Interviewer: What surface does this binder cover?

Designer: A patch of helices, strands and loops on 5-formyltetrahydrofolate cyclo-ligase from Verrucomicrobiota, where positively charged side chains lie near greasy ones. Every structure and outcome here is a computer's prediction, with nothing measured in a lab.

Interviewer: The target sequence is: MDLRAAKAQLRAEMKALRAELSPASHEQQAAQAASVLLSLPQWSVARVVCLYASFKHELGTHRLLQTALDEGKVLVLPRTQPDGTLSLHEVSDLSTLTSSHLGILEPAPSAPRRDVTEVDLFLVPGLAFAADGHRLGYGAGFYDRLLNQAKPTAFTVGYGFEFQIAPEVPAESHDHCLHAIVTPAGVVPKVSR

The starting 63-residue minibinder is: MSEEEKKREALIRFLDLLKDRFKESKDPKERERLYDTFEDYVDLFGERLSEEEVEEFRVFFTR

This is the structural model for those sequences.
């Protein structure tokens, strides 16, 4: 099976599993996943955190956004540019987020920019994650470029439901691997190779 | 124009941009990232288009 066909099959599997997800459990699972992330030593020591505003069926992030602000961290969120790059902007008040033309909450263009090299911890979205740190889905290519510019000590964390953990994710050998993956059930143990 | 139609047109414009960049790129890695981005946007926003419209875009990325 070629790489595109393998990715297409994984997308279809995740869509089917997503359709089975109970709406009533979404808020509880978001709280559980947030608790797991907040328990990481890497969260505790991070001063500048790059998070994202969850959209539709993604594991909710709004608790994390508010918690980062309440703890006095420097919160940055990405803004997608037409050229396929991400710019990072400080957010000190979540009410200032604006809806893009596509309907995703993002920082206002006037929000202060931050350099990628200042970020201590990145929360990274995906449709599917594997224990080796590979990911598939929304933002993966944008995040690969962003993470290539990060300082060496930056910690990268995937964030998703337990069903989004797959035995493997089809990937190129040079794609970035996340340092950790967090689900409502806990931290996914890293598997070498 | 209604909010829903504005969102639909925004999606079409973005997918057309991906098509144009895909057509211009000679880098196989960039072409795959553009295709992955297309599929990501279909996952997130595809309900704004008919299945036929989505397939017309998808066929372009498979050439």
């Amino acid at each position: 099976m070629d790489l595109r066909a393998a990715k297409a099959q994984l997308r279809a599997e995740m869509k089917a599993l997503r359709a089975e997800l109970s709406p009533a459990s979404h808020e509880q699972q978001a709280a559980q996943a947030a608790s797991v992330l907040l328990s990481l030593p890497q969260w505790s020591v991070a001063r500048v955190v790059c998070l994202y505003a969850s959209f539709k069926h993604e594991l909710g992030t709004h608790r994390l956004l508010q918690t980062a602000l309440d703890e006095g961290k420097v919160l940055v969120l990405p803004r997608t540019q037409p050229d396929g790059t991400l710019s990072l902007h400080e957010v000190s008040d979540l009410s200032t987020l604006t809806s893009s033309h596509l309907g995703i909450l993002e920082p206002a263009p006037s929000a202060p920019r931050r350099d990628v090299t200042e970020v201590d911890l990145f929360l990274v979205p995906g449709l599917a994650f594997a224990a080796d740190g590979h990911r598939l889905g929304y933002g993966a290519g944008f995040y690969d470029r962003l993470l290539n510019q990060a300082k060496p000590t930056a910690f990268t964390v995937g964030y998703g439901f337990e069903f989004q953990i797959a035995p493997e994710v089809p990937a190129e050998s040079h794609d970035h691997c996340l340092h950790a993956i967090v689900t409502p059930a806990g931290v996914v143990p890293k598997v070498s190779r | 124009m209604s909010e829903e139609e504005k969102k639909r047109e925004a999606l079409i414009r973005f997918l057309d941009l991906l098509k144009d960049r895909f057509k211009e790129s000679k880098d196989p890695k960039e072409r795959e990232r553009l295709y992955d981005t297309f599929e990501d946007y279909v996952d997130l926003f595809g309900e704004r288009l008919s299945e036929e419209e989505v397939e017309e875009f998808r066929v372009f990325f498979t050439r």

Each mutant is compared with the parent sequence, the best binder so far. In helix 1, Ala10 rests on the target's His101 and Phe22 grazes its Arg4. Is A10N/F22Y predicted to improve recognition?

Designer: No, predicted recognition is about the same, so the parent sequence stays. Asn10 hydrogen-bonds to the backbone of the target's His101, and Tyr22 to its Arg4. Such surface bonds may barely repay the cost of displacing water.

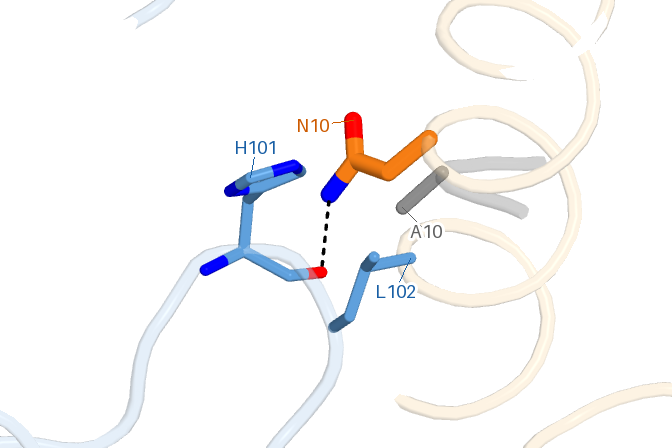
A10N beside the target's His101 and Leu102, with the old side chain gray, the new one orange and target residues blue. Here and below, any dashes link polar atoms that lie close in one sampled model; the description keeps to bonds found in a majority of the models.

Interviewer: The binder's Lys7 only brushes the target's His101 and Leu102. Rate K7Y/A10N: helps, hurts or neutral?

Designer: It helps in the prediction and becomes the parent sequence. Tyr7 lies across the target's His101, Leu102 and Gly103, while Asn10 again bonds to the His101 backbone. Since the earlier Asn10 mutant was neutral, the broad ring probably matters more, though it isn't tested alone.

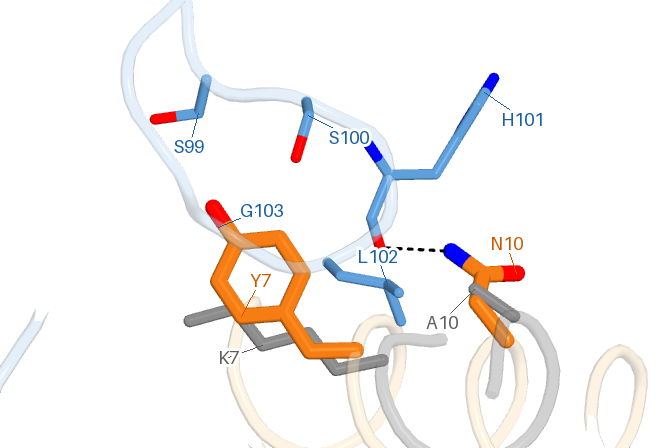
K7Y/A10N against the target's Ser99 through Gly103.

Interviewer: In helix 2, Glu32 forms a salt bridge with the target's Arg4. Would E32D likely compromise the hold?

Designer: Unlikely; the modelled hold stays about the same, and we keep Glu32. The shorter Asp32 still pairs with that arginine, though it sits near the target's like-charged Glu172. Either acid seems to serve.

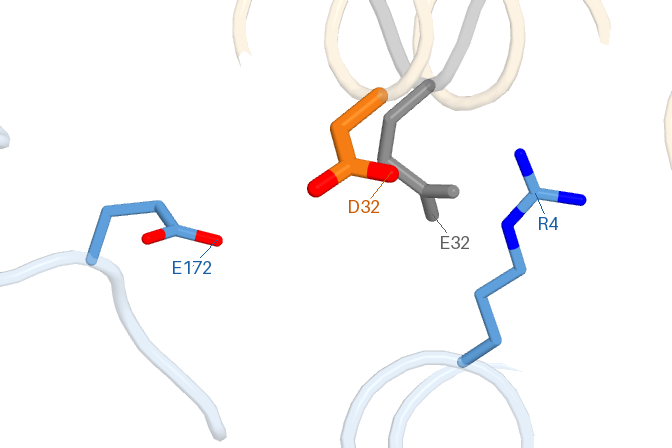
E32D with the target's Arg4 and Glu172.

Interviewer: Further along helix 2, Leu44 touches the target's Tyr138, and Arg48 bonds to its Leu102 backbone, near the like-charged Lys56. How does L44E/R48S alter the interaction?

Designer: The predicted interaction is greatly diminished. No reliable bound arrangement emerges, so there are no new contacts to read. Putting an acid in a greasy spot could be costly, as could shortening a hydrogen-bond donor.

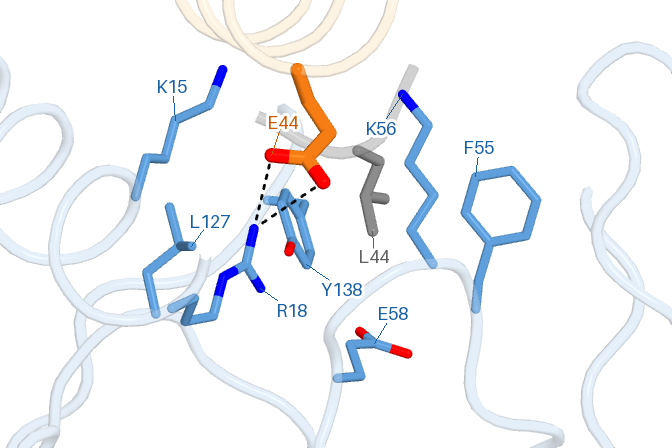
L44E near the target's Phe55, Glu58 and Tyr138.

Interviewer: The binder's Asp40 pairs with the target's Arg11, touches Gly137 and bonds to the Gly139 backbone. Gain, loss or no change from D40Q?

Designer: A large predicted loss, with no dependable placement of the binder. Glutamine drops the charge and is longer, so it may fit poorly this close to the target's backbone.

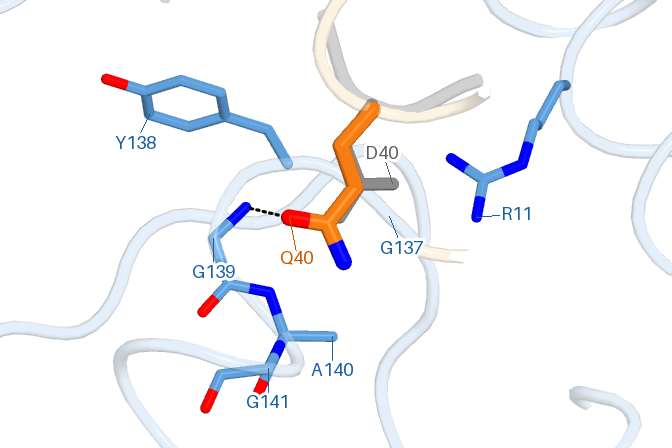
D40Q beside the target's Arg11 and Gly137 through Gly141.

Interviewer: D40P/E47M replaces that same aspartate, along with Glu47, which hydrogen-bonds to the target's His57. How would you label it?

Designer: Another large predicted loss, and again the docking is uncertain. Proline mid-helix could distort the binder's main contact surface, but methionine also gives up a polar partner, so the blame can't be divided.

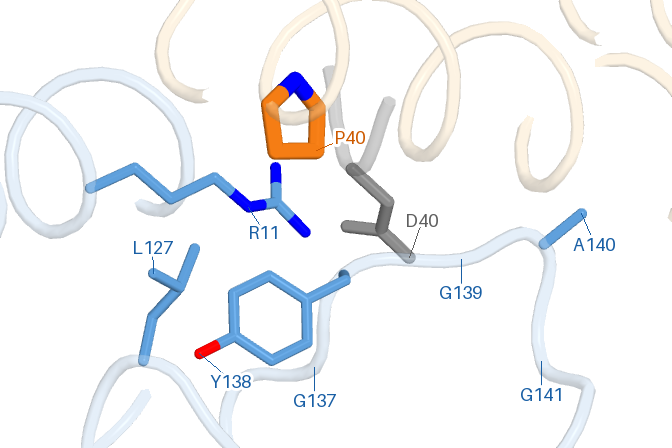
D40P near the target's Arg11, Tyr138 and Gly139.

Interviewer: Asp43, in helix 2, forms a salt bridge with the target's Arg11, and its backbone bonds to Arg18. Does D43Y improve recognition?

Designer: Yes, predicted recognition improves, and this is the new parent sequence. Tyr43 keeps the backbone bond and nestles against the target's Met14, Lys15, Arg18 and Leu127. Lysine and arginine have long hydrocarbon stems, so the ring likely finds a fairly greasy bed. Meanwhile, the binder's Asp36 picks up a salt bridge to the target's Arg11.

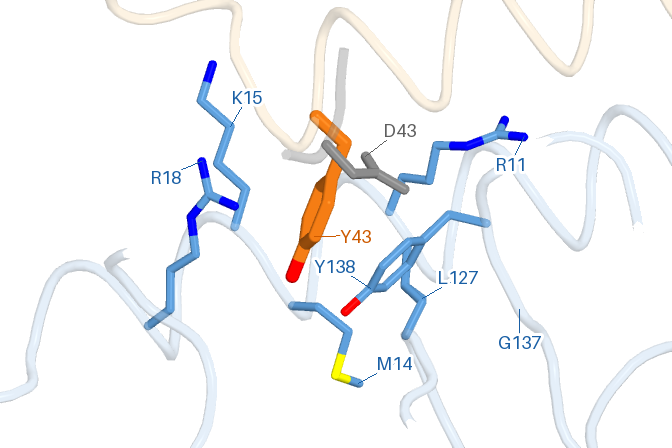
D43Y among the target's Arg11, Met14, Lys15, Arg18 and Leu127.

Interviewer: The binder's Tyr35 leans on the target's Arg4, and Leu44 on its Tyr138. Does Y35D/L44F help or hurt?

Designer: It hurts in the prediction. Asp35 pairs with the target's Arg4, but the binder's Glu32 loses its own bridge there, so one pairing merely replaces another. Phe44 meets the target's Tyr138 and Glu58, perhaps an awkward neighbour for a nonpolar ring.

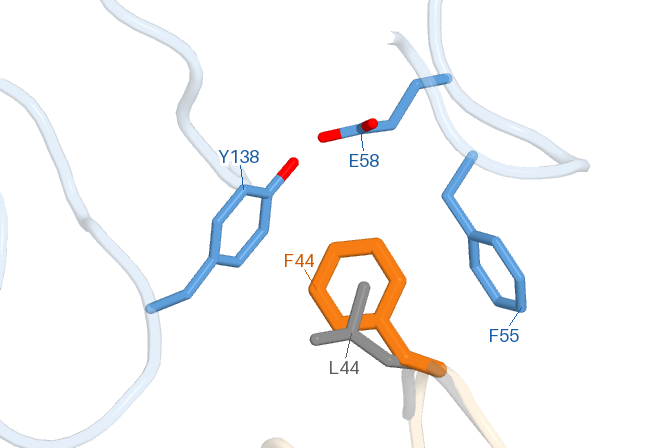
L44F with the target's Phe55, Glu58 and Tyr138.

Interviewer: Tyr7 covers the target's His101 through Gly103, while Arg13, also in helix 1, has no lasting target contact. Would Y7L/R13P compromise the hold?

Designer: Yes, the modelled hold weakens. Leu7 reaches only the target's Leu102, and Pro13 stays off the interface. Reduced coverage and a proline-disturbed helix are both plausible causes.

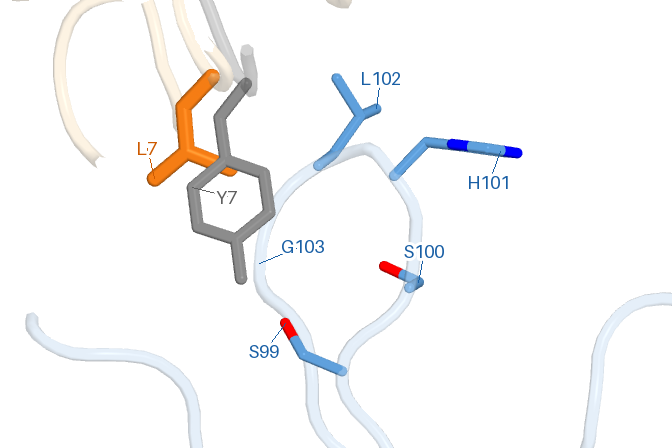
Y7L against the target's Ser99 through Gly103.

Interviewer: Y43Q/L44R replaces the ring beside the target's Met14 and the leucine on its Tyr138. What happens to the interaction?

Designer: It is sharply diminished in the prediction. Gln43 retains only the target's Leu127. Arg44 touches the target's Phe55 and Tyr138 and pairs with Glu58, but that apparently can't offset the lost ring or the cost of sheltering a charge.

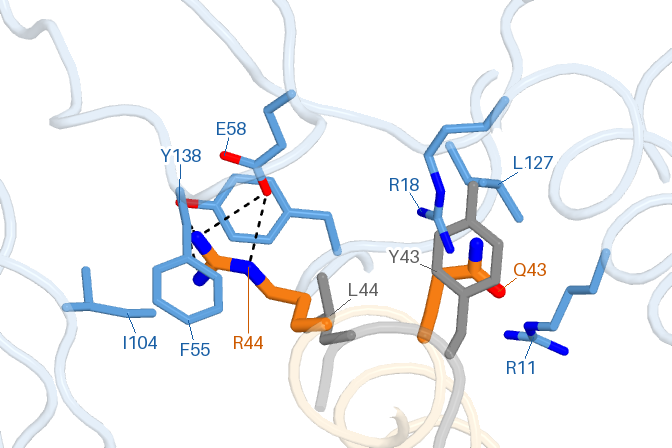
Y43Q/L44R near the target's Phe55, Glu58, Leu127 and Tyr138.

Interviewer: Phe45, in helix 2, sits against the target's Phe55, Leu102 and Ile104. Gain, loss or no change from F45M?

Designer: Essentially no predicted change, so Phe45 stays. Met45 reaches the same target residues, suggesting that a long, flexible nonpolar chain can stand in for the ring.

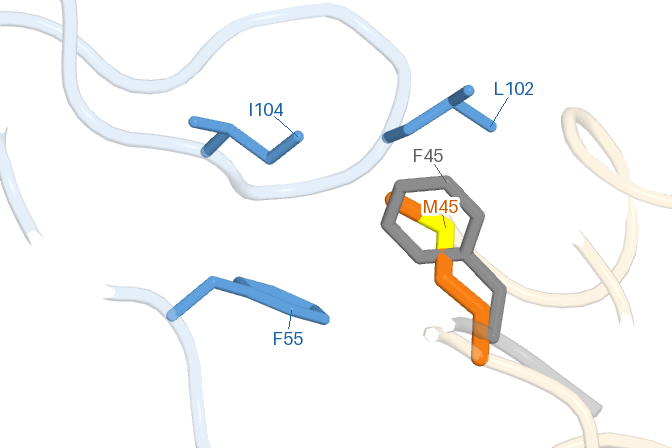
F45M with the target's Phe55, Leu102 and Ile104.

Interviewer: Y7I/F45N changes that phenylalanine and the tyrosine over the target's His101 through Gly103. What's your label?

Designer: A large predicted loss. Ile7 contacts only the target's Gly103, and the small, polar Asn45 hardly reaches its Phe55 and Leu102. The binder probably loses its grip around that leucine from both helices.

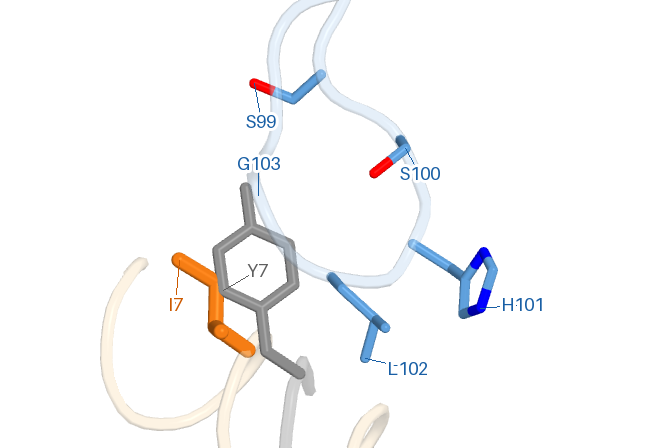
Y7I beside the target's Ser99 through Gly103.

Interviewer: The binder's Asn10 touches the target's His101 and bonds to its backbone. Does N10K improve recognition?

Designer: No, predicted recognition worsens. Lys10 keeps the touch but loses the hydrogen bond. Alanine lacked that bond too, without obvious cost, so lysine's length or charge may contribute.

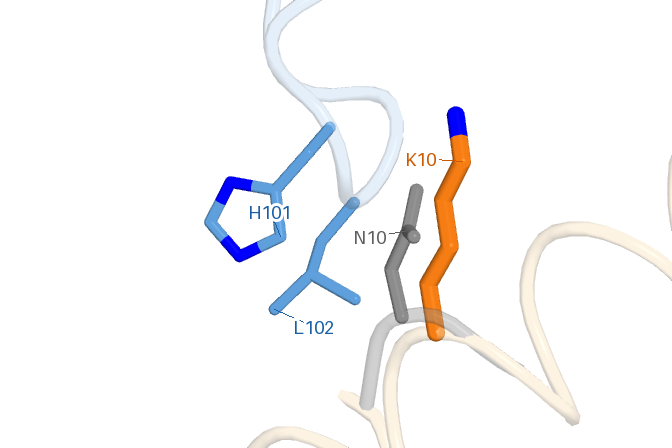
N10K with the target's His101 and Leu102.

Interviewer: Glu32 pairs with the target's Arg4, and Tyr43 lies among its Met14, Lys15, Arg18 and Leu127. How do you rate E32Y/Y43H?

Designer: It hurts badly in the prediction. Tyr32 rests against the target's Leu3 and Arg4 without a salt bridge. His43 bonds to the target's Arg18 and touches Leu127, but leaves Met14 and Lys15. The smaller ring may underfill the site, though the lost acid could matter too.

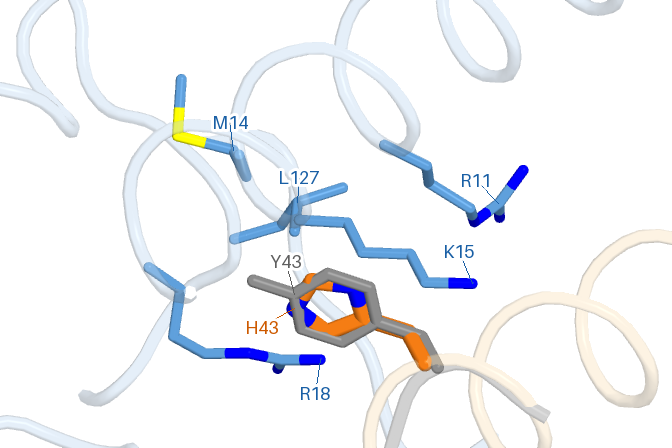
Y43H among the target's Met14, Lys15, Arg18 and Leu127.

Interviewer: In helix 1, Glu4 skims the target's Lys56, and Tyr7 spans its His101 through Gly103. Would E4W/Y7W compromise the hold?

Designer: Yes, the modelled hold loosens. Trp4 finds no consistent partner, and Trp7 meets the target's Leu102 and Gly103 but misses His101. Shape may count for more than sheer size.

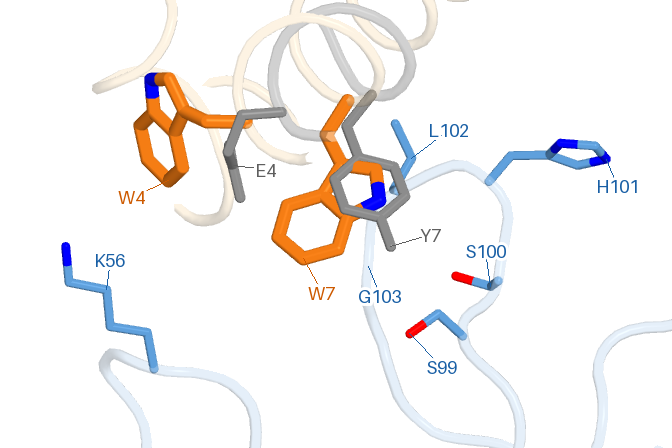
E4W/Y7W near the target's Lys56 and Ser99 through Gly103.

Interviewer: Y7F/F45L alters the binder's rings on either side of the target's Leu102. How does the interaction change?

Designer: It is predicted to diminish. Phe7 keeps the tyrosine's partners and adds the target's Ser99, while Leu45 still meets its Phe55, Leu102 and Ile104. The contacts don't explain the drop; the missing hydroxyl or leucine's shorter reach might.

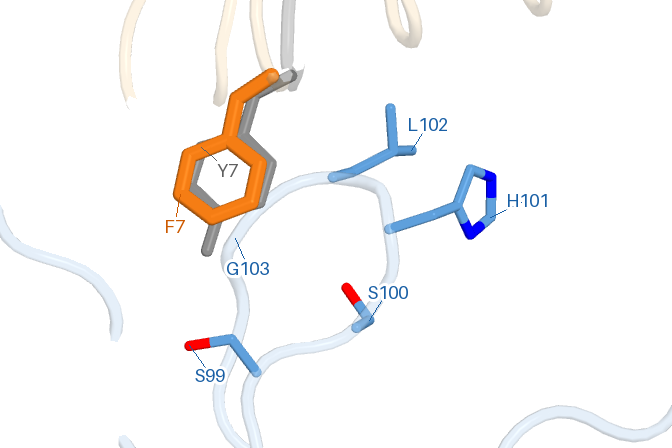
Y7F against the target's Ser99 through Gly103.

Interviewer: Y43M by itself replaces the ring on the target's Met14, Lys15, Arg18 and Leu127. Gain, loss or no change?

Designer: A large predicted loss. Met43 touches the target's Arg11, Lys15 and Leu127 and keeps the backbone bond to Arg18, but leaves Met14. Being greasy seems insufficient here without tyrosine's broad, rigid face.

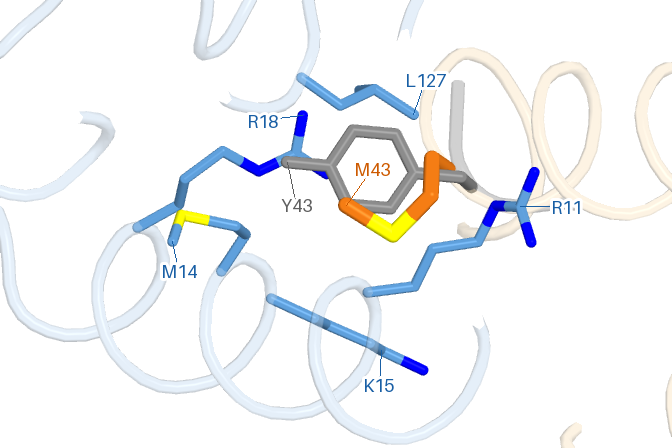
Y43M with the target's Arg11, Met14, Lys15, Arg18 and Leu127.

Interviewer: Asp40 pairs with the target's Arg11, touches Tyr138 and bonds to the Gly139 backbone. Arg63, at the binder's tail, has no stable contact. How would you label D40G/R63F?

Designer: A predicted gain, making it the parent sequence. Gly40 just grazes the target's Tyr138, and Phe63 lies against its Arg4. The binder's Thr37 now bonds to the target's Gly139 backbone and touches Ala140, while Tyr7 bonds to its Ser99. Glycine may let the helix settle closer, with Asp36 still pairing with the target's Arg11, but neither mutation can be credited alone.

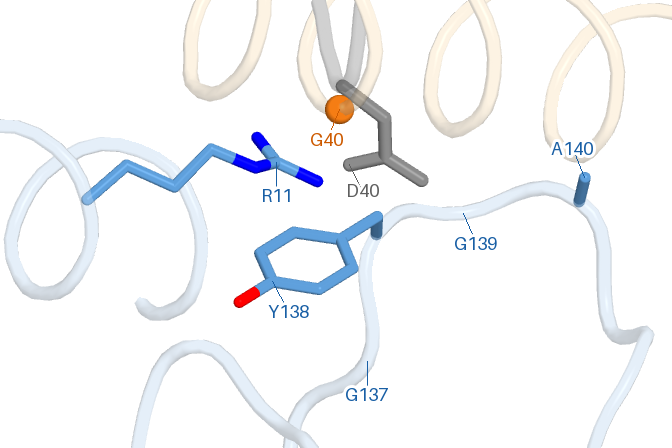
D40G beside the target's Arg11 and Gly137 through Ala140.

Interviewer: Which design comes out best overall?

Designer: That one, carrying K7Y/A10N/D40G/D43Y/R63F. It is predicted to bind far better than the start, with a confidently modelled interface. Its sequence is: MSEEEKYRENLIRFLDLLKDRFKESKDPKERERLYDTFEGYVYLFGERLSEEEVEEFRVFFTF

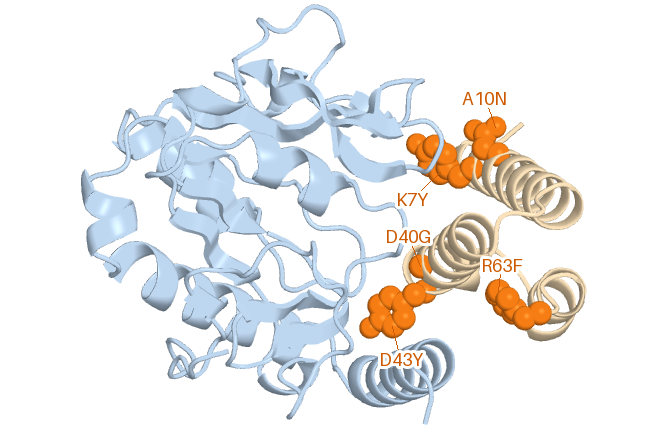
The final complex, with the target pale blue, the binder pale orange and side chains that differ from the start as orange spheres.

Interviewer: So what does this target want from a binder?

Designer: The predictions favor tyrosine at binder position 43, against the target's Met14, Lys15, Arg18 and Leu127; methionine there is costly even alone. They also favor tyrosine at 7, along the target's Ser99 through Gly103, although its replacements all come with other mutations. Position 45 suits phenylalanine or methionine against the target's Phe55, Leu102 and Ile104, and 44 does best as leucine on its Tyr138.

Around those, the favored binder has asparagine at 10 for the target's His101, arginine at 48 for its Leu102 backbone, either acid at 32 for its Arg4, and aspartate at 36 for its Lys7 and Arg11. Position 40 appears to need something small, with glycine favored in combination with phenylalanine at 63.

The predictions argue against glutamine at 40 and lysine at 10 and, less directly, against prolines within the helices, charges at 44 and a small polar residue at 45. Above all, they discourage trading a well-seated ring for a new hydrogen bond or salt bridge.